Fitting a minibinder to a helical surface of TraI

How does a small protein grip a helix with so few large side chains at its middle? This site on the conjugal transfer protein TraI from Chitinophaga presents a run of alanines, flanked by a mixture of charged, polar and larger nonpolar residues.

Target sequence: MKKLIFFLILLTSIALTSRGQGGVVSAPVLESIETANKATLLKQLAEGIKQTGVLSDVYSKLKQSVELYYKVSNALKTADVVTNAIDKQITLVNTCSAALKDIQRVKGASTTSIQRVRRNIATVVDSYKSNIDMLRQLITEDGLRMDDGARLQLVMEIDDKTAEATRKVRSYQSNFEAAAAAKLILKQ

Starting minibinder, 66 residues: MDERLERLLRQYLGPDISEDVLREFIDFLNRAAASGGDPEALAKISKTPEYQGFAAKTLRIARAIT

Predicted structure:
Amino acid sequence: MKKLIFFLILLTSIALTSRGQGGVVSAPVLESIETANKATLLKQLAEGIKQTGVLSDVYSKLKQSVELYYKVSNALKTADVVTNAIDKQITLVNTCSAALKDIQRVKGASTTSIQRVRRNIATVVDSYKSNIDMLRQLITEDGLRMDDGARLQLVMEIDDKTAEATRKVRSYQSNFEAAAAAKLILKQ
Amino acid sequence: MDERLERLLRQYLGPDISEDVLREFIDFLNRAAASGGDPEALAKISKTPEYQGFAAKTLRIARAIT
Repeated sequence: MKKLIFFLILLTSIALTSRGQGGVVSAPVLESIETANKATLLKQLAEGIKQTGVLSDVYSKLKQSVELYYKVSNALKTADVVTNAIDKQITLVNTCSAALKDIQRVKGASTTSIQRVRRNIATVVDSYKSNIDMLRQLITEDGLRMDDGARLQLVMEIDDKTAEATRKVRSYQSNFEAAAAAKLILKQ
Repeated sequence: MDERLERLLRQYLGPDISEDVLREFIDFLNRAAASGGDPEALAKISKTPEYQGFAAKTLRIARAIT
């Protein structure tokens, strides 16, 4: 009981700080999974599945996580920490999708360099996807039998990996764009 | 040093920028461009204390001239 209350306080602080620092997302996109329209959220994830490669697979896994969340009874639902962690995972994969689109439009970049940064981002996503499966296990019947402290520790570890992956993707994109921009300036 | 490039950079970085800082920025641009688009190589260059902030300024300038 006390550990869950402290974790919820910490998550609220982290979530507010992250949203304030993100700065580019509209209010409807900032809605948590608890407040999102179910049909709209599932439709957005289904559109993500139409992408090719590793992004299609991770959008499919996220859709399964959201579907499971809405299917479990209140007696089987986990604390808000799992819901917030799912929301952070969706944000990560949307960040990756946007990055992959943006790097295709970078002027002054060679085809070889674009494919390299796409592969680096895809590798981050591919290495991360087991954390989606792990978090989904916490909503199952077996996950509900898990000790509350053990569940909390696992969610915190998953959230750390989510933040690390997000930073790597943003760093890969930002540094790639700076190199291409340098080429454009030097050619002026 | 290319006079056109110096005028362009002073336009966006400020007319008061010292010749030493301008030279360092141009060196950063050449090294960043030569990185071949390798984001890890650029990340190492950007962490050097002399070059901190140059990557962000490069992006800002490129957006303004395109």

Every structure and binding verdict here comes from computation rather than experiment. Each round edits the running best, initially the starting design, and edited residues always belong to the binder.

1. Can R4Y, P39W, E40R and L42Q be regarded as beneficial for engaging TraI? R4 grazes target Q188, while in binder helix 3, P39 meets target Y172, L42 meets target N175, and E40 has no regular partner. Prediction: No, they are highly detrimental. No reliable pose emerges, so contacts cannot explain the loss.

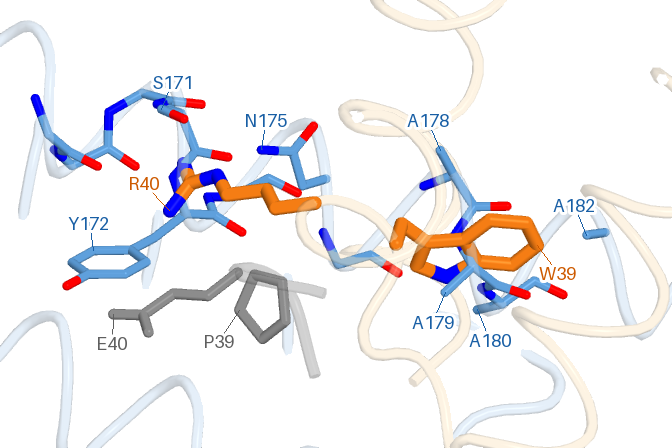
P39W and E40R are overlaid on the earlier pose near target Y172 and N175, with old side chains gray, new ones orange and target residues blue. Dashes in these pictures mark polar contacts in a single prediction; the text goes by what most predictions agree on, which may be fewer bonds.

2. What do L29V, A33W, T58I and L59M do to complex formation? In helix 2, L29 touches target A182, I185 and L186, and A33 touches target A182 and K183. In helix 4, T58 touches target A181, A182 and I185, and L59 touches target E177 and A178. Prediction: It is strongly disfavoured. The binder shifts, W33 reaches target A109, S113 and F176, and V29 keeps only A182. Tryptophan may be too large for the original fit.

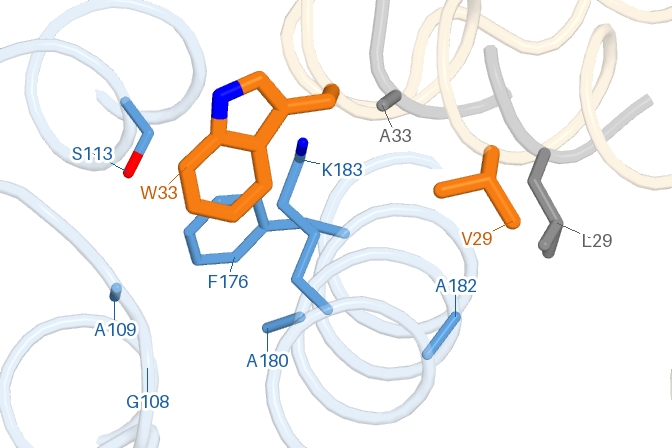
A33W and L29V appear near target F176, A182 and K183, with the old binder overlaid on the new pose.

3. Is the L5I, A62F variant a downgrade from the running best? L5 in helix 1 grazes target I185 and L186, and A62 in helix 4 rests on target A181 and I185. Prediction: Yes, a downgrade. F62 adds target L184, but binder L29 loses I185 and binder G36 loses its backbone hydrogen bond to target R116. Extra bulk may loosen contacts elsewhere.

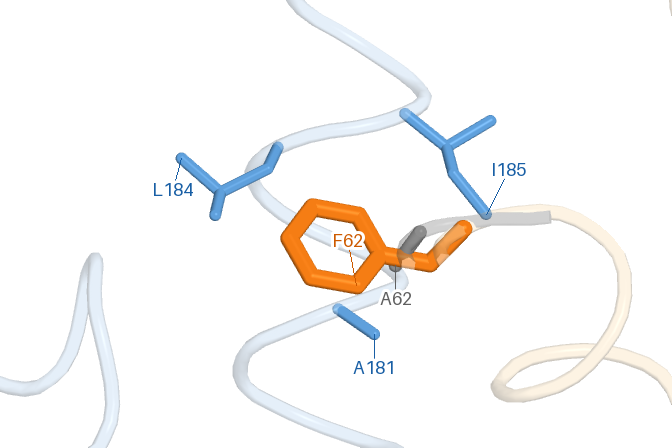
A62F is shown with target A181, L184 and I185.

4. Would R4E, L29I, A62G and I65V make a stronger or weaker binder? R4 grazes target Q188, while L29, A62 and I65 all meet target I185. Prediction: Much weaker. There is no dependable pose to inspect, though reshaping three neighbours of I185 plausibly spoils their packing.

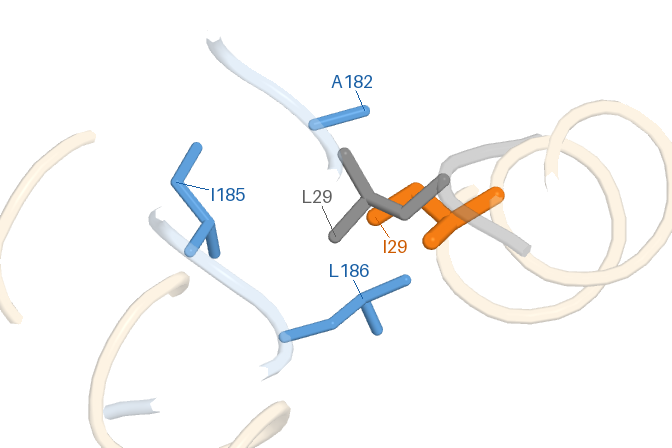
L29I is overlaid on the earlier pose beside target A182, I185 and L186.

5. Can A32V and L59F be regarded as beneficial? A32 in helix 2 skims target A179 and A182, and L59 lies against target E177 and A178. Prediction: Yes, they are beneficial, and both carry forward. In a shifted pose, V32 meets target A178 and A182, while F59 adds A181. These larger nonpolar groups probably fill space above the small alanines.

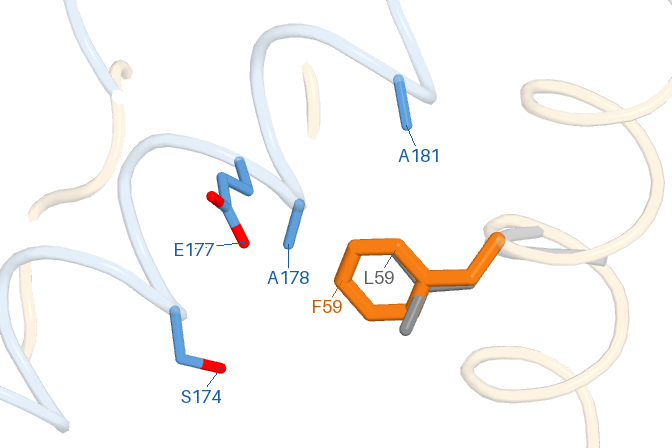
L59F appears near target E177, A178 and A181, with the old binder overlaid on the new pose.

6. How do L42M, Q52A, F54R and T58L affect complex formation? L42 touches target N175, T58 touches target A181 and I185, and Q52 and F54 in helix 4 lack lasting contacts. Prediction: It is favoured, and all four carry forward. M42 keeps N175, A52 and R54 remain unengaged, and L58 covers target A178, A181 and A182. Leucine may suit these methyl groups better than polar threonine, although its effect is not isolated.

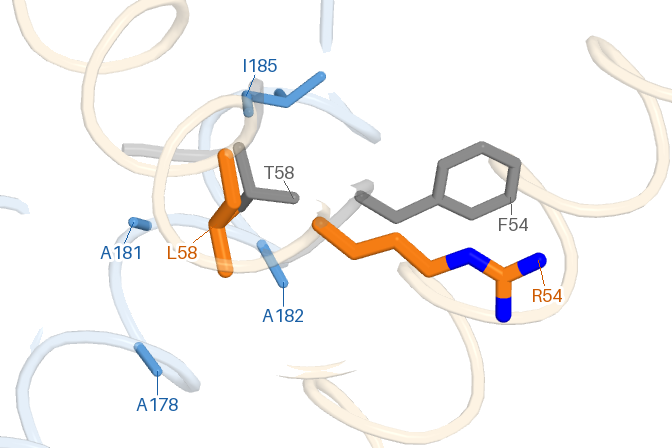
T58L and F54R are shown with target A178, A181, A182 and I185.

7. Should L8F, L9F, F59Y and I65T together be considered a downgrade? In helix 1, L8 meets target Q188 and L9 brushes target I185. F59 covers target E177, A178 and A181, and I65 covers target L184, I185 and Q188. Prediction: Yes, a large downgrade. No convincing pose forms, so any cost of burying the new hydroxyls is conjecture.

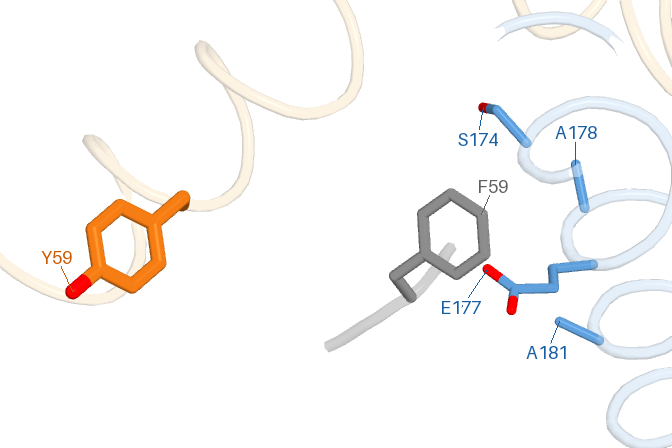
F59Y is overlaid on the earlier pose beside target E177, A178 and A181.

8. Would M1H, N30M, V32K and Y51D strengthen or weaken binding? M1 has no regular partner, N30 touches target L186, V32 touches target A178 and A182, and Y51 skims A178. Prediction: Binding is much weaker, without a reliable pose. One possible cause is lysine's charge facing alanines that cannot compensate for it.

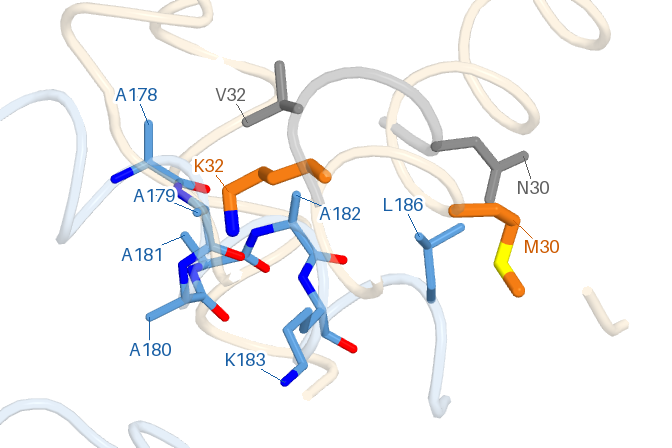
V32K and N30M are overlaid on the earlier pose near target A178, A182 and L186.

9. Are R4I and L29I beneficial for engaging the target? R4 brushes target Q188, and L29 spans target A182, I185 and L186. Prediction: No, they are highly detrimental. The binder docks differently, with I4 unengaged and I29 on target A179, A182 and K183. Isoleucine branches nearer the backbone and may fit poorly, but R4I could also contribute.

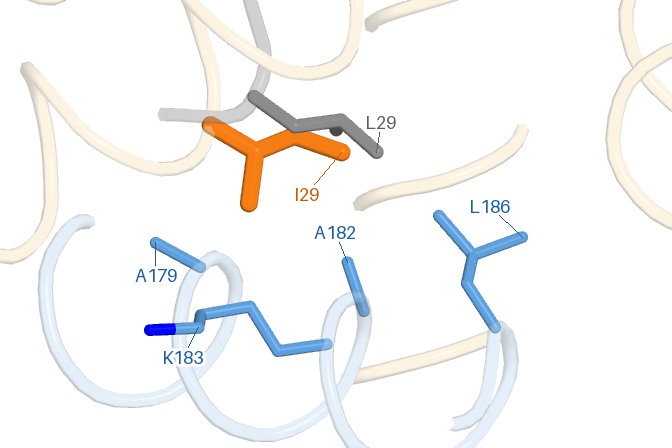
L29I appears near target A179, A182 and K183, with the old binder overlaid on the new pose.

10. What do L29G, S35E, P39E and I65A do to complex formation? L29 and I65 flank target I185, S35 grazes target A179, and P39 rests on target Y172. Prediction: It is strongly disfavoured. No trustworthy pose emerges; glycine and alanine presumably leave too little side chain to enclose I185.

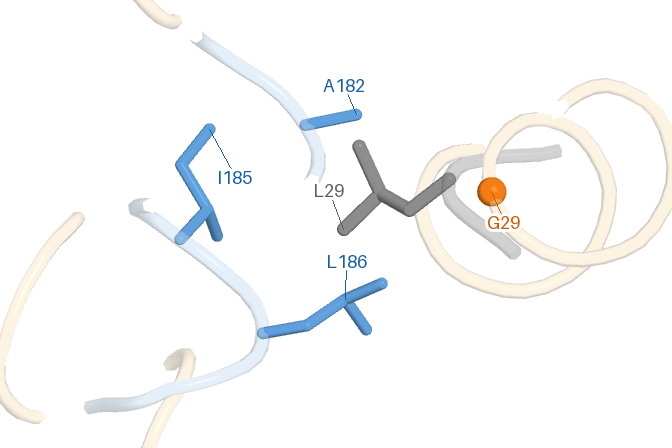
L29G is overlaid on the earlier pose beside target A182, I185 and L186.

11. Is the V32L, G37H variant a downgrade? V32 meets target A178 and A182, and loop residue G37 skims target N175, F176 and A179. Prediction: Yes, a downgrade. L32 keeps both partners and H37 reaches target R116, but binder A33 loses A182 and binder A62 loses I185. The added volume may hinder close seating.

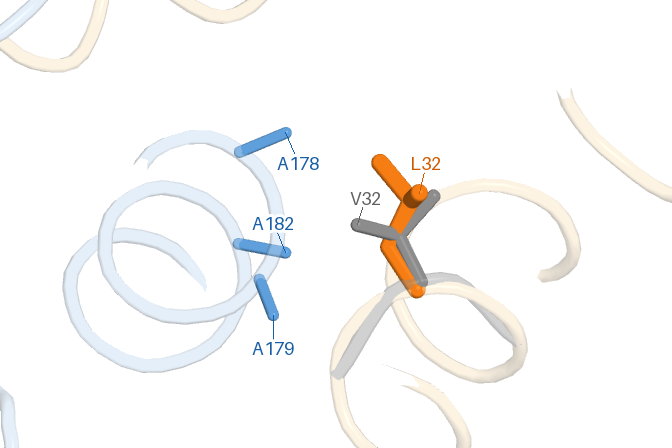
V32L appears near target A178, A179 and A182, with the old binder overlaid on the new pose.

12. Would A33E, L58I, A62L and I65H give a stronger or weaker binder? A33 meets target A182 and K183, L58 covers the central alanines, and A62 and I65 share target I185. Prediction: Much weaker. In a different pose, E33 forms a salt bridge with K183 and hydrogen bonds to target S113 and the S110 backbone, while I58 disengages and H65 leaves I185. The polar gains apparently cannot replace helix 4's packing.

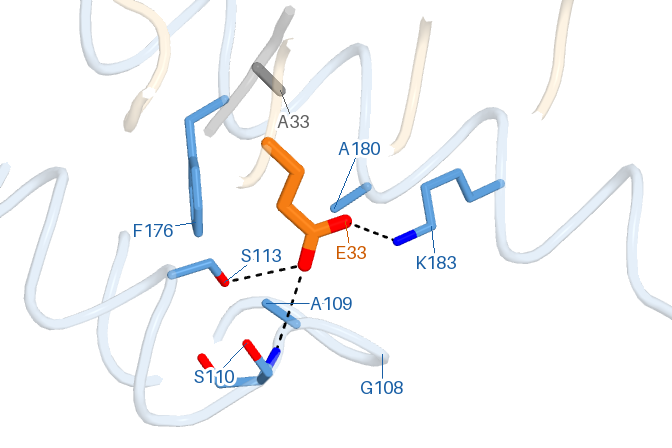
A33E appears near target S110, S113 and K183, with the old binder overlaid on the new pose.

13. Can N30E, A41V, A55M and T66Q be regarded as beneficial? N30 touches target L186, terminal T66 touches target K107 and L184, and A41 and A55 lack lasting contacts. Prediction: Yes, they are beneficial, and all four carry forward. E30 keeps L186, Q66 keeps L184, M55 reaches target A178, and binder D38 gains target R116. Methionine may extend the nonpolar cover, but binder L58, F59 and A62 each lose some contact, leaving the cause uncertain.

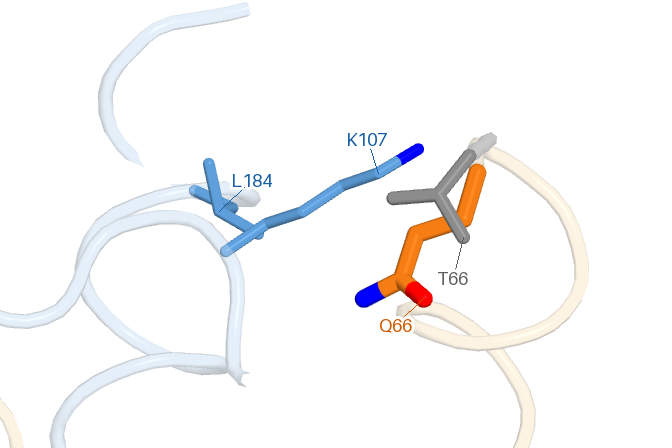
T66Q is shown with target K107 and L184.

14. How do L9I, M55S, L58F and A62Q affect complex formation? L9 grazes target I185, M55 meets target A178, and L58 and A62 share target A181. Prediction: It is strongly disfavoured. The binder sits differently, with I9, S55 and F58 unengaged and Q62 merely brushing target S171 and N175. Helix 4 probably no longer matches the alanines in shape or polarity.

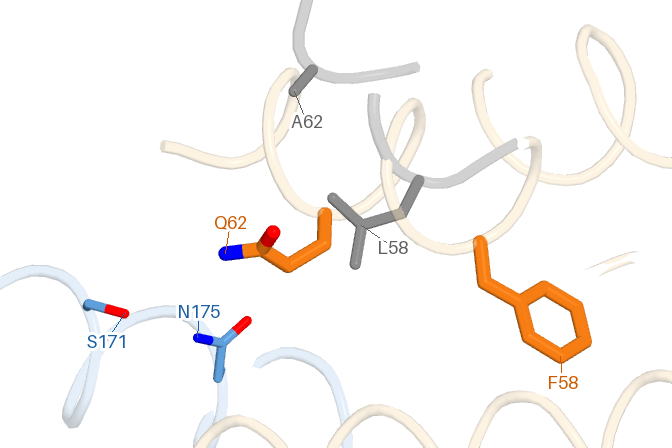
A62Q and L58F appear with target S171 and N175, with the old binder overlaid on the new pose.

15. Should the A33D, L58Q variant be considered a downgrade? A33 lies against target A182 and K183, and L58 against target A181. Prediction: Yes, a large downgrade, with no dependable pose. Stripping water from polar groups to set them against alanines is likely costly, even with K183 nearby.

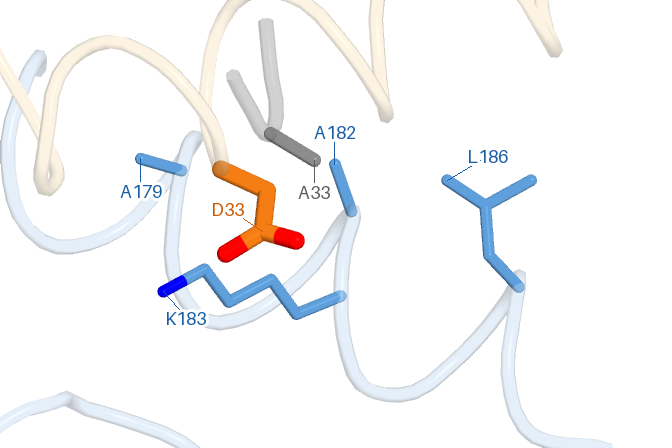
A33D is overlaid on the earlier pose beside target A179, A182 and K183.

16. Would V32I, D38K, L58R and F59Y strengthen or weaken binding? V32 covers target A178, A179 and A182, D38 meets target R116, L58 meets target A181, and F59 meets target E177 and A178. Prediction: Binding is much weaker. I32 and K38 keep their partners, and Y59 hydrogen bonds to the A178 backbone. However, the pose shifts, R58 disengages, and binder M55, I61 and A62 lose contacts, perhaps because arginine suits this nonpolar patch poorly.

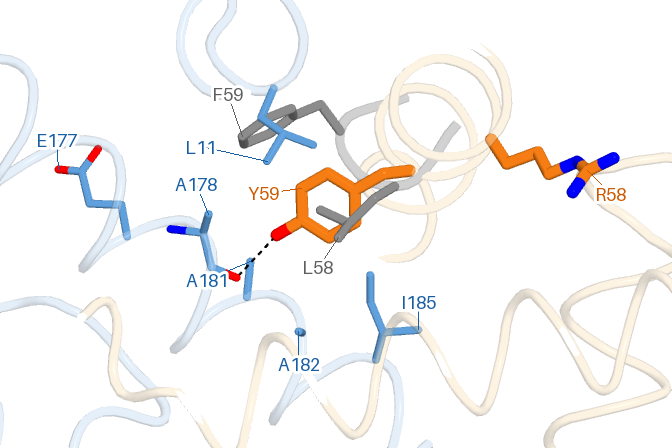
F59Y and L58R appear near target E177, A178 and A181, with the old binder overlaid on the new pose.

17. Are E30D, P39E, M55I and F59D beneficial for engagement? E30 touches target L186, P39 touches target Y172, M55 touches target A178, and F59 touches target E177 and A178. Prediction: No, they are highly detrimental. No reliable pose reveals why, though D59 sacrifices nonpolar surface and might repel E177.

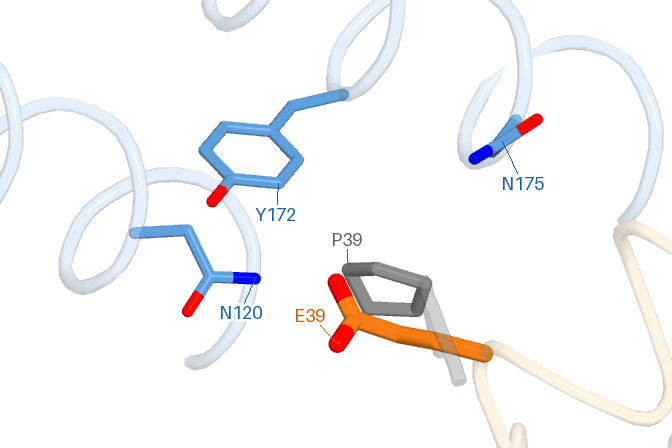
P39E is overlaid on the earlier pose near target N120, Y172 and N175.

The best design overall comes from round 13 and is predicted to be far better than the start. It carries N30E, A32V, A41V, L42M, Q52A, F54R, A55M, T58L, L59F and T66Q.

Final sequence: MDERLERLLRQYLGPDISEDVLREFIDFLERVAASGGDPEVMAKISKTPEYAGRMAKLFRIARAIQ

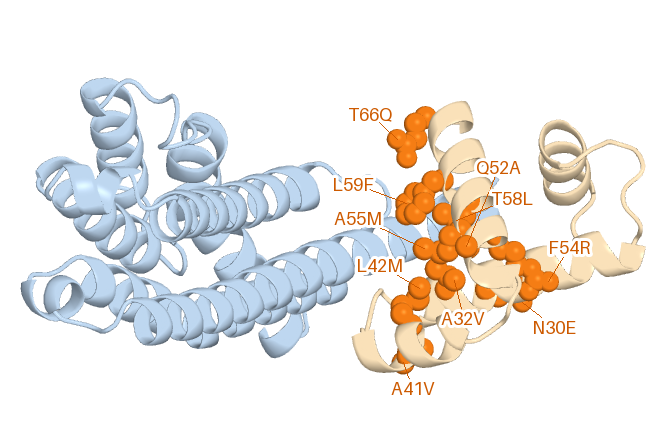
The final complex shows the target in pale blue and the binder in pale orange, with side chains changed from the start as orange spheres.

The predictions favour a closely fitted nonpolar face, built from binder helices 2 and 4, over target A178, A179, A181 and A182. The preferred binder side chains are valine at 32, methionine at 55, leucine at 58 and phenylalanine at 59, with small alanines retained at 33 and 62. Farther along, binder L5, L29, I61 and I65 surround target I185. At the other edge, binder G36 hydrogen bonds through its backbone to target R116, while binder P39 and M42 rest on target Y172 and N175.

Because edits arrive in groups, each positional preference is an inference. Taken together, the predictions argue against enlarging binder positions 33 or 62, trimming 29 or 65, replacing P39, or putting charge at 32, 33, 58 or 59. Even swapping leucine for isoleucine at 29 or 58 deserves caution. They favour preserving the nonpolar fit over gaining a hydrogen bond or salt bridge at its expense.